# Designing a minibinder against Vibrio nitrogen regulation protein NR(II)

Target sequence, possibly a single domain of NR(II): AILNNMVTATLILDDGLAIRYANPAAELLFSQSAKRIVEQSLSQLIQHASFDLALLTQPLQSGQSITDSDVTFVVDGRPLMLEVTVSPITWQRQLMLLVEMRKIDQQRRLTQELNQHAQQQAAKLLVRGLAHEIKNPLGGLRGAAQLLEKMLPDPSLTEYTHIIIEQADRLRALVDRLLGPQKPGKKTQ

Starting binder: MSIKDESKIKMLRDLIKMLEDLLYAVDELEYKMEKSSSGSGSKKSKKGIKAIRKAKKALKELLKIL

The two are predicted to dock like this:
Amino acid sequence: AILNNMVTATLILDDGLAIRYANPAAELLFSQSAKRIVEQSLSQLIQHASFDLALLTQPLQSGQSITDSDVTFVVDGRPLMLEVTVSPITWQRQLMLLVEMRKIDQQRRLTQELNQHAQQQAAKLLVRGLAHEIKNPLGGLRGAAQLLEKMLPDPSLTEYTHIIIEQADRLRALVDRLLGPQKPGKKTQ
Amino acid sequence: MSIKDESKIKMLRDLIKMLEDLLYAVDELEYKMEKSSSGSGSKKSKKGIKAIRKAKKALKELLKIL
């Protein structure tokens, strides 16, 4: 079987961002052998990045993949414009990071930038416009579940009121994170 | 766009999924309350169920918008 059909350059990093594996596409991207790549720290391999490389560890905590279509790495003094995906994986019984990188031409990058900016703005405006409409019924549901929990005719139903209370709290926290520490638009009517 | 910024779209999807899971838990509670109330009732339990149904209706309407 063809075990590596991907043209995507790939690194595997441990939780300290040490490079443990590089595939042949990564050798081409960085113009270095995999052996040399693995012997370097990430900051030796990548002299400058458009973001703080420590952020690559986020999927270890969240358990979810992150993709960024607007990454610049400077390698051997040359800028590489890339789409980068970081995913958590299990490698040799250890939780690690899979980093996939693809080169992007300038015209496609500009188009992707405009589309992703519009999508981010739309998501933010949607949540901001609906924040009270989301939080109000969550608060009502949480309060109703707390009231019922004290008066349940069957104590086994406490399992369900606990789930409702906990999930309402988590949803409220998620709404707050989506909005971020923002000044409200109270000045504009 | 940075790796940090792309996560907001994912967080919106997570919000929708969590709302759907919450509504499922509310449906389960309502069903079990209805099966256990065949003899009757506490007035306070009925107020709590009414409040849960009102909040559920609001959340269902919100999901249609999202």
């Amino acid at each position: 079987a063809i075990l590596n059909n991907m043209v995507t350059a790939t690194l595997i990093l441990d939780d300290g961002l040490a490079i443990r594996y590089a595939n042949p596409a990564a050798e081409l991207l960085f113009s270095q052998s995999a052996k040399r790549i693995v012997e370097q720290s990430l900051s030796q391999l990548i002299q400058h990045a458009s973001f703080d490389l420590a952020l690559l560890t986020q999927p270890l905590q969240s358990g979810q993949s992150i993709t960024d279509s607007d990454v610049t790495f400077v390698v051997d003094g040359r800028p590489l414009m890339l789409e980068v995906t970081v995913s958590p994986i299990t490698w040799q019984r250890q939780l690690m990071l899979l980093v996939e990188m693809r080169k992007i031409d300038q015209q496609r990058r500009l188009t992707q930038e405009l589309n992703q900016h519009a999508q981010q703005q739309a998501a933010k405006l949607l949540v901001r416009g609906l924040a009270h409409e989301i939080k109000n019924p969550l608060g009502g549901l949480r309060g109703a579940a707390q009231l019922l929990e004290k008066m349940l005719p069957d104590p086994s139903l406490t399992e369900y009121t606990h789930i409702i209370i906990e999930q309402a709290d988590r949803l409220r926290a998620l709404v707050d994170r989506l909005l971020g520490p923002q000044k409200p638009g109270k000045k504009t009517q | 766009m940075s790796i940090k910024d792309e996560s907001k779209i994912k967080m919106l999807r997570d919000l929708i999924k969590m709302l759907e899971d919450l509504l499922y838990a509310v449906d389960e509670l309502e069903y079990k309350m209805e099966k256990s109330s065949s003899g009757s009732g506490s007035k306070k339990s009925k107020k709590g169920i009414k409040a849960i149904r009102k909040a559920k209706k609001a959340l269902k309407e919100l999901l249609k918008i999202l």

The site is helical and largely hydrophobic. The binder's helix 1 runs from target Gln120 past Leu178 and Leu171 to Tyr160, while its helix 3 lies along target Pro137 and Leu141. Below, residues numbered up to 66, including all mutated ones, are the binder's, and higher numbers are the target's.

All structures are computed, and each mutation's effect is inferred from a model's assessment of the interface rather than measured.

## Helix 3 and the interface edges

Lys44 rests against Met151, and Ala55 against Pro137 and Leu141. What do K44N and A55L, both in helix 3, do?

Prediction: The candidate scores below the starting design. It cannot be placed reliably on the target, so contacts offer no explanation.

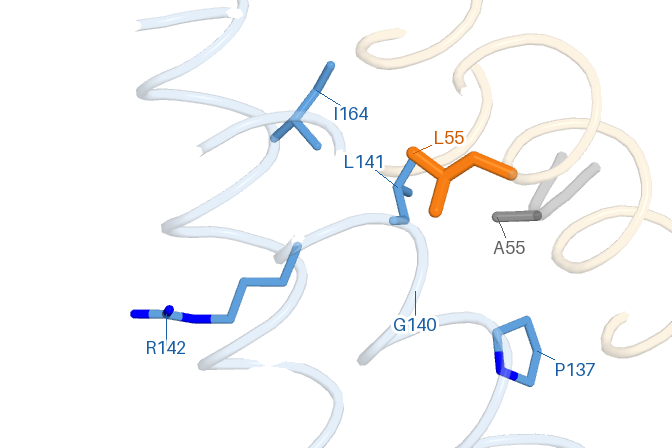
A55L overlaid on the earlier pose near Pro137 and Leu141, with the old side chain gray, the new orange and target residues blue. Here and below, any dashes link polar atoms that lie close in one sampled model; the text counts only contacts that most of the models share.

What if A55L comes with E6G and D14S? Loop residue Glu6 only grazes Thr67 and Gln120, as Asp14 in helix 1 does Leu174.

Prediction: Predicted affinity falls, again without a dependable pose. Leu55 is the shared suspect, though it is never tested alone.

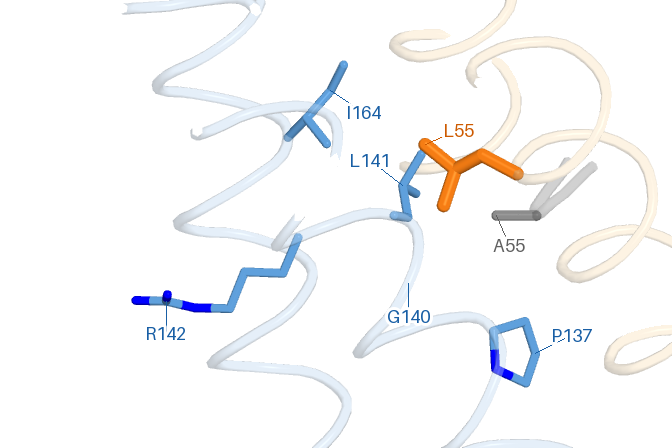
A55L overlaid on the earlier pose beside Pro137, Gly140 and Leu141.

Loop residue Ser2 makes a backbone hydrogen bond to Asp68, and Lys32 in helix 1 meets Leu157 and Tyr160. How do S2R and K32I fare?

Prediction: This is a predicted loss. The pose is too uncertain to show why.

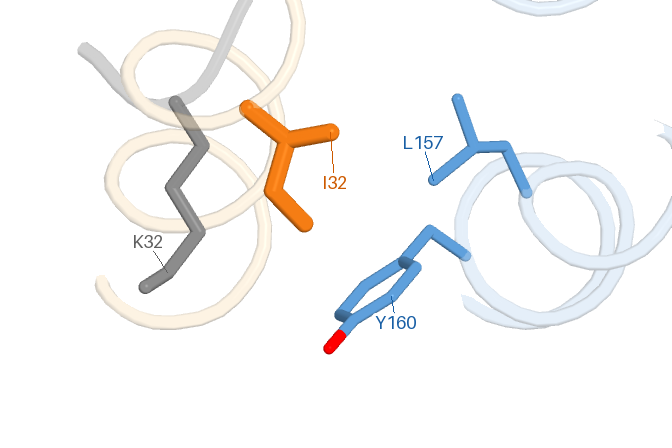
K32I with Leu157 and Tyr160.

What happens when K44E and A55D put acids beside Met151 and the Pro137–Leu141 patch, respectively?

Prediction: Predicted affinity rises sharply, and this becomes the running best. Glu44 still touches Met151. Asp55 keeps alanine's contacts, adds Gly140 and hydrogen-bonds to the Leu141 backbone. Elsewhere, Lys8 and Ile9 gain backbone hydrogen bonds to Gln120. A polar group may suit the backbone left accessible around Gly140, but either mutation could be responsible.

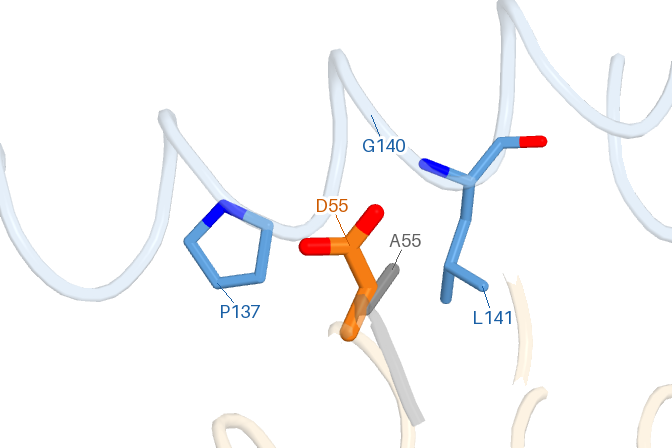
A55D with Pro137, Gly140 and Leu141.

## Along helix 1

Met11 touches Leu174, Arg177 and Leu178; Met18 touches Arg170 and Leu171; Leu29 sits among Leu157, Tyr160, Thr161 and Ile164. What follows from M11F, M18E and L29M?

Prediction: The candidate scores far below the running best. Phe11 trades Leu174 and Arg177 for Lys124, and Met29 loses Leu157. Glu18 forms a salt bridge with Arg170, which apparently cannot offset the disturbed packing.

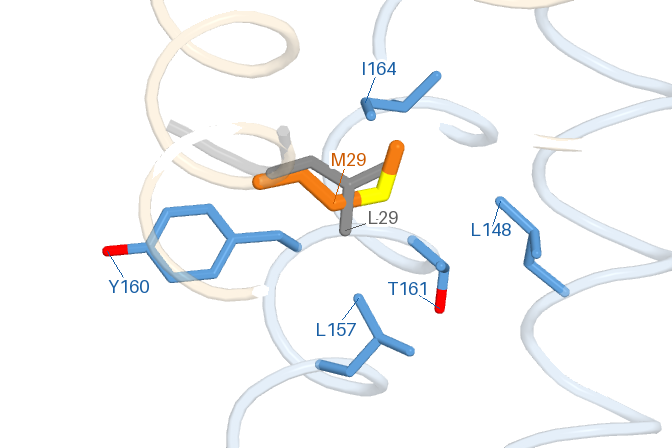
L29M near Leu157, Tyr160 and Ile164, with the old binder overlaid on the new pose.

Leu19 contacts Leu171, Glu28 contacts Tyr160, and terminal Leu66 contacts Leu126. What about L19W, E28D and L66V?

Prediction: Predicted affinity decreases. Trp19 adds Ile134 and Asp28 keeps Tyr160, but Val66 has no stable partner, and Lys8 and Ile9 lose their bonds to Gln120. The bulky tryptophan may displace helix 1.

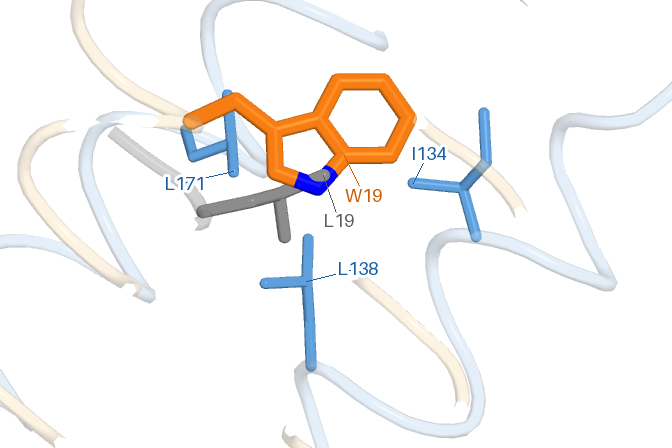
L19W with Ile134, Leu138 and Leu171.

Loop residue Asp5 and helical Ile9 both lie against Gln120 and make backbone hydrogen bonds to it, and Ile9 also meets Gln119. How do D5H and I9T compare?

Prediction: There is little predicted change, so neither is kept. His5 merely brushes Gln116, while Thr9 touches Gln120 without the bond. These hydrogen bonds seem dispensable.

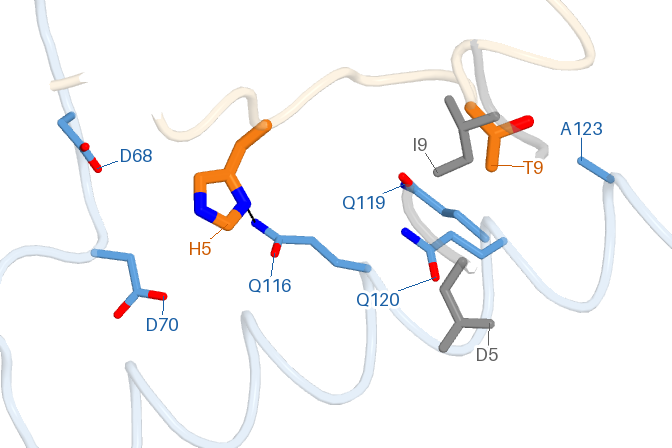
D5H and I9T near Gln116, Gln119 and Gln120, with the old binder overlaid on the new pose.

Lys8 touches Gln120 and Lys124, while Leu29 occupies the patch around Tyr160 and Ile164. What do K8E and L29E do?

Prediction: The result is a large predicted loss, with no reliable pose. Burying a charge at position 29 is a plausible cause, though the charge reversal at position 8 may contribute.

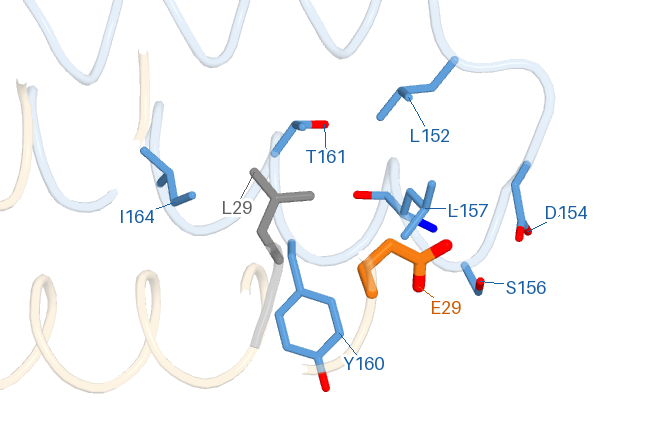
L29E overlaid on the earlier pose among Leu157, Tyr160, Thr161 and Ile164.

Terminal Met1 meets Gln116, Leu12 meets Ala123, and Met18 meets Arg170 and Leu171. What comes of M1Q, L12V and M18A?

Prediction: Predicted affinity is lower. Gln1 makes no lasting contact, Val12 switches to Leu178, and Ala18 retains only Leu171. Losing the fit against Ala123 may matter, but the mutations cannot be separated.

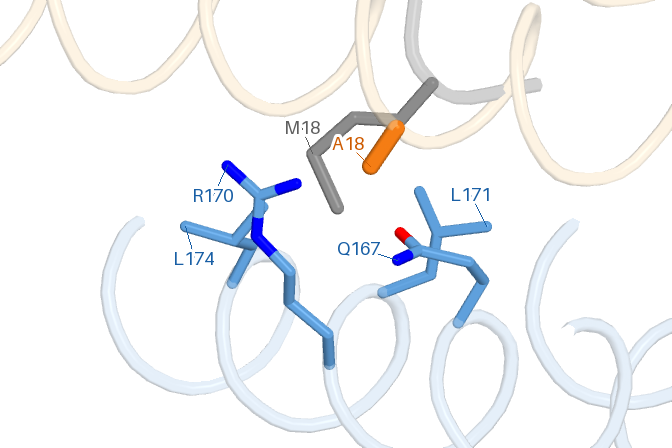
M18A with Arg170, Leu171 and Leu174.

## Both contact helices and the terminal loops

Ala25 in helix 1 touches Ile163, Asp55 bonds to the Leu141 backbone, and Leu66 touches Leu126. Where do A25Y, D55Y and L66I leave the design?

Prediction: It scores about level with the running best, which stays. Tyr25 adds Tyr160, Ile66 only skims Leu130 and Ile134, and Tyr55 keeps aspartate's neighbours without the bond. Unless Tyr25 compensates, that bond is not essential, and bulk alone seems unlikely to explain the Leu55 results.

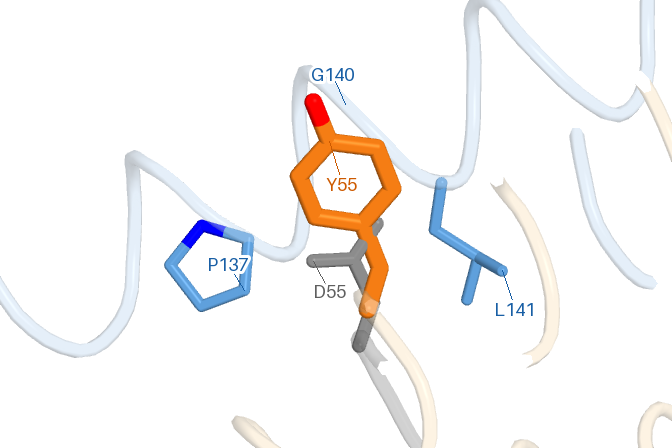
D55Y with Pro137, Gly140 and Leu141.

Loop residue Ser7 scarcely reaches Gln120, and Leu12 rests on Ala123. What is the effect of S7Y and L12M?

Prediction: Predicted affinity falls. Tyr7 grazes Arg177, and Met12 leaves Ala123 for Val127 and Leu178. Valine also lost Ala123, suggesting that leucine's shape seats this end of helix 1.

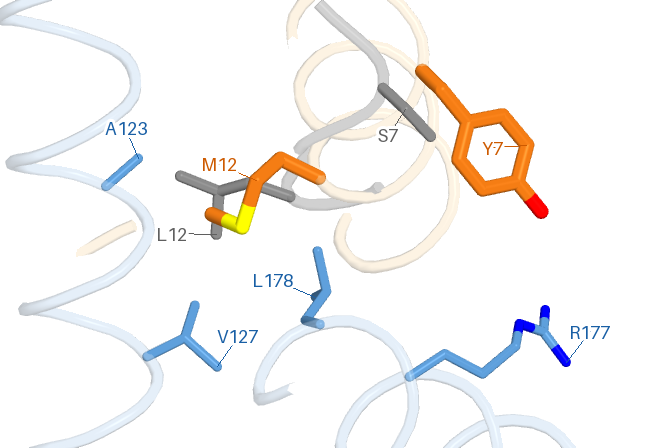
L12M and S7Y with Ala123, Val127, Arg177 and Leu178.

Loop residue Ile3 now has no consistent partner, Met18 lies on Arg170 and Leu171, and Leu59 in helix 3 lies on Pro137. How do I3L, M18G and L59I fare?

Prediction: They give a predicted gain, and all are carried forward in the new running best. Leu3 stays free, Gly18 hardly reaches Leu171, and Ile59 keeps Pro137. The contacts do not explain the gain, and glycine usually destabilizes a helix.

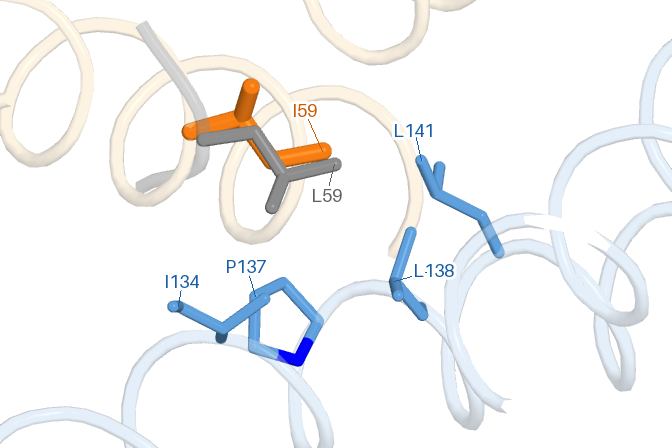
L59I with Ile134, Pro137 and Leu141.

Met33 in helix 1 touches Leu148 and Leu157, while Ile49 in helix 3 has no regular target contact. What do M33L and I49V change?

Prediction: Predicted affinity holds about steady, and neither is kept. Leu33 has methionine's partners and Val49 remains unengaged, as might be expected of conservative hydrophobic swaps.

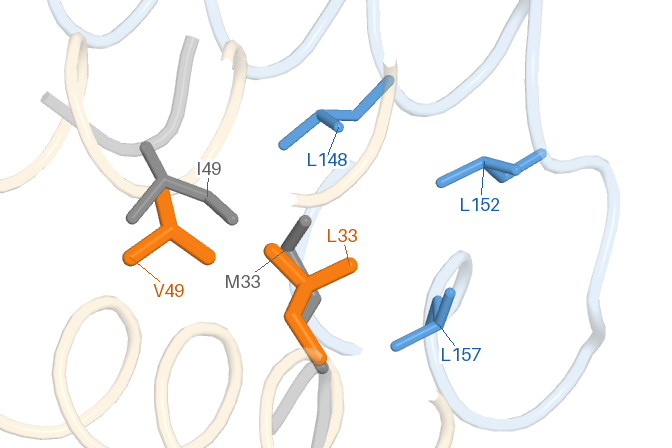
M33L and I49V with Leu148, Leu152 and Leu157.

Leu15 in helix 1 sits against Leu171 and Val175, and Ser45 in helix 3 now just brushes Met151. What about L15I and S45M?

Prediction: The candidate roughly ties with the running best and is set aside. Ile15 exchanges Leu171 for Leu174, Met45 reaches Leu152, and Met11 loses Leu174. Hydrophobic packing seems simply redistributed.

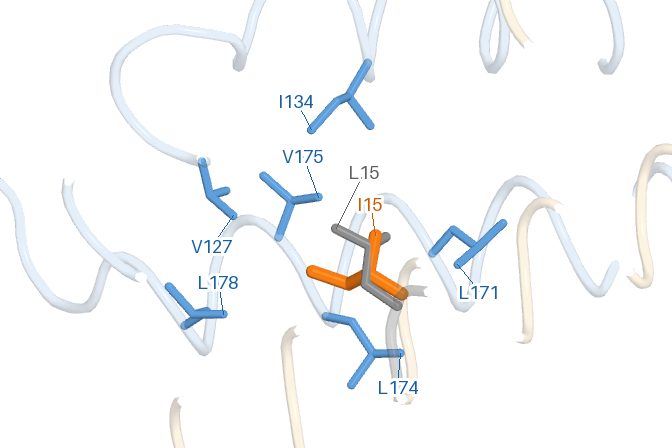
L15I with Leu171, Leu174 and Val175.

Ala58 in helix 3 touches Pro137. What happens when A58E accompanies M33L, beside Leu148 and Leu157?

Prediction: Predicted affinity is essentially unchanged, and the running best stands. Both positions keep their partners. Glutamate's carbon stem may meet the proline while its charge stays in water.

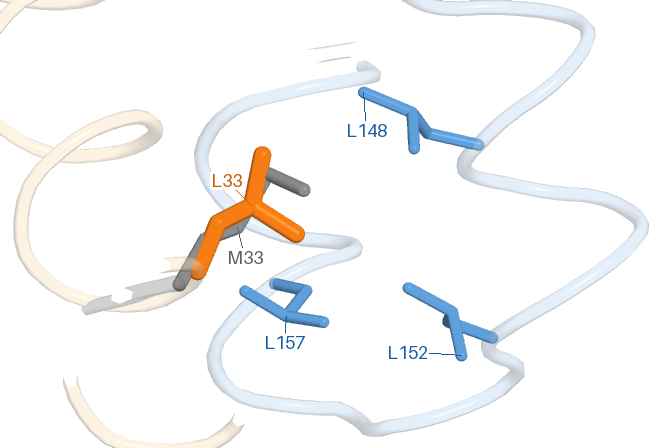
M33L with Leu148, Leu152 and Leu157.

What if M33L and A58E are joined by D55S, replacing the aspartate bonded to the Leu141 backbone?

Prediction: There is no clear predicted gain or loss, so nothing carries forward. Ser55 bonds to the Pro137 backbone instead, Leu33 touches Pro153 and Leu157, and Glu58 stays on Pro137. Position 55 apparently needs no charge.

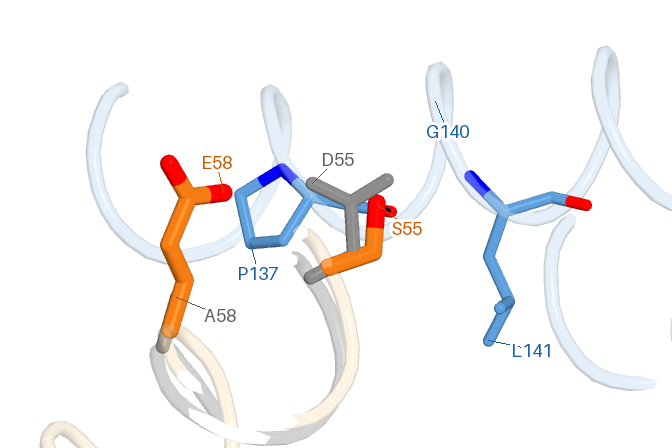
D55S and A58E with Pro137, Gly140 and Leu141.

Met11 spans Leu174, Arg177 and Leu178, Ala58 meets Pro137, and Leu66 meets Leu126. How do M11F, A58E and L66F compare?

Prediction: The candidate scores below the running best. Glu58 keeps Pro137 and Phe66 adds Leu130, but Phe11 retains only Leu178, and a salt bridge from Glu6 to Arg177 disappears. Both Phe11 candidates are predicted losses, so a rigid ring may fit here less well than flexible methionine.

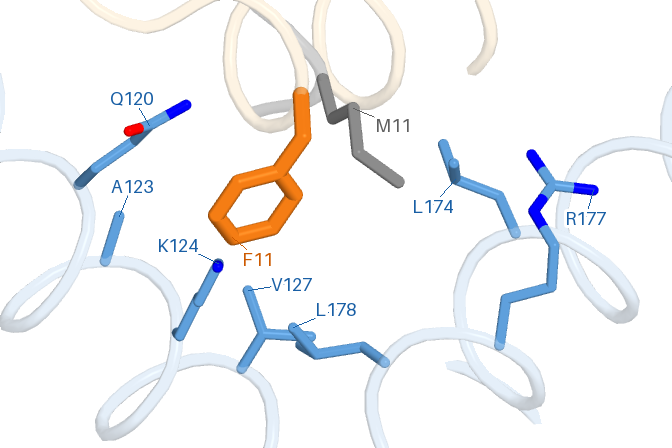
M11F with Leu174, Arg177 and Leu178.

## The whole interface

The best design overall carries I3L, M18G, K44E, A55D and L59I, and its predicted affinity is far higher than the starting binder's.

Final binder: MSLKDESKIKMLRDLIKGLEDLLYAVDELEYKMEKSSSGSGSKESKKGIKAIRKDKKAIKELLKIL

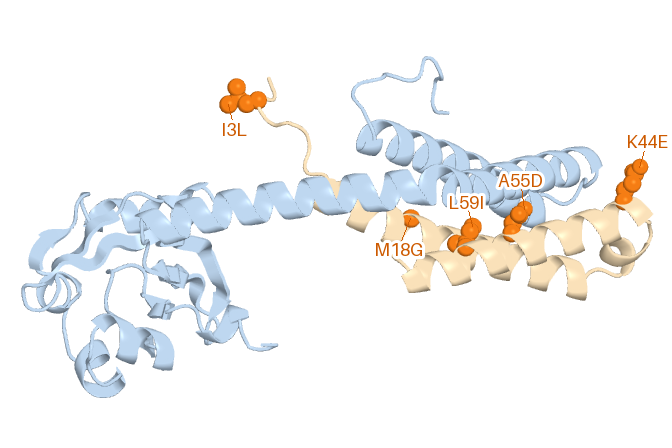
The final complex, with the target pale blue, the binder pale orange and side chains that differ from the start as orange spheres.

The predictions favor an aliphatic face on helix 1. Met11 spans target Leu174 to Leu178, Leu12 meets Ala123, Leu15 and Leu19 cover Leu171, Leu22 and Val26 bridge Leu141 and Ile164, and Leu29 sits by Tyr160. Isoleucine at position 15 and leucine at 33 appear acceptable, and position 18 needs no large side chain.

On helix 3, they favor hydrophobic Ile52, Ile59 and Leu62 along the target stretch from Leu130 to Ala144. Position 55 appears to prefer a side chain with a polar group: aspartate is retained, with serine and tyrosine tolerated. Position 58 accepts alanine or glutamate.

The predictions disfavor leucine at 55, phenylalanine at 11, valine or methionine at 12 and, most strongly, methionine or glutamate at 29. Each was tried alongside other mutations, so these cautions rest on recurring patterns rather than isolated effects.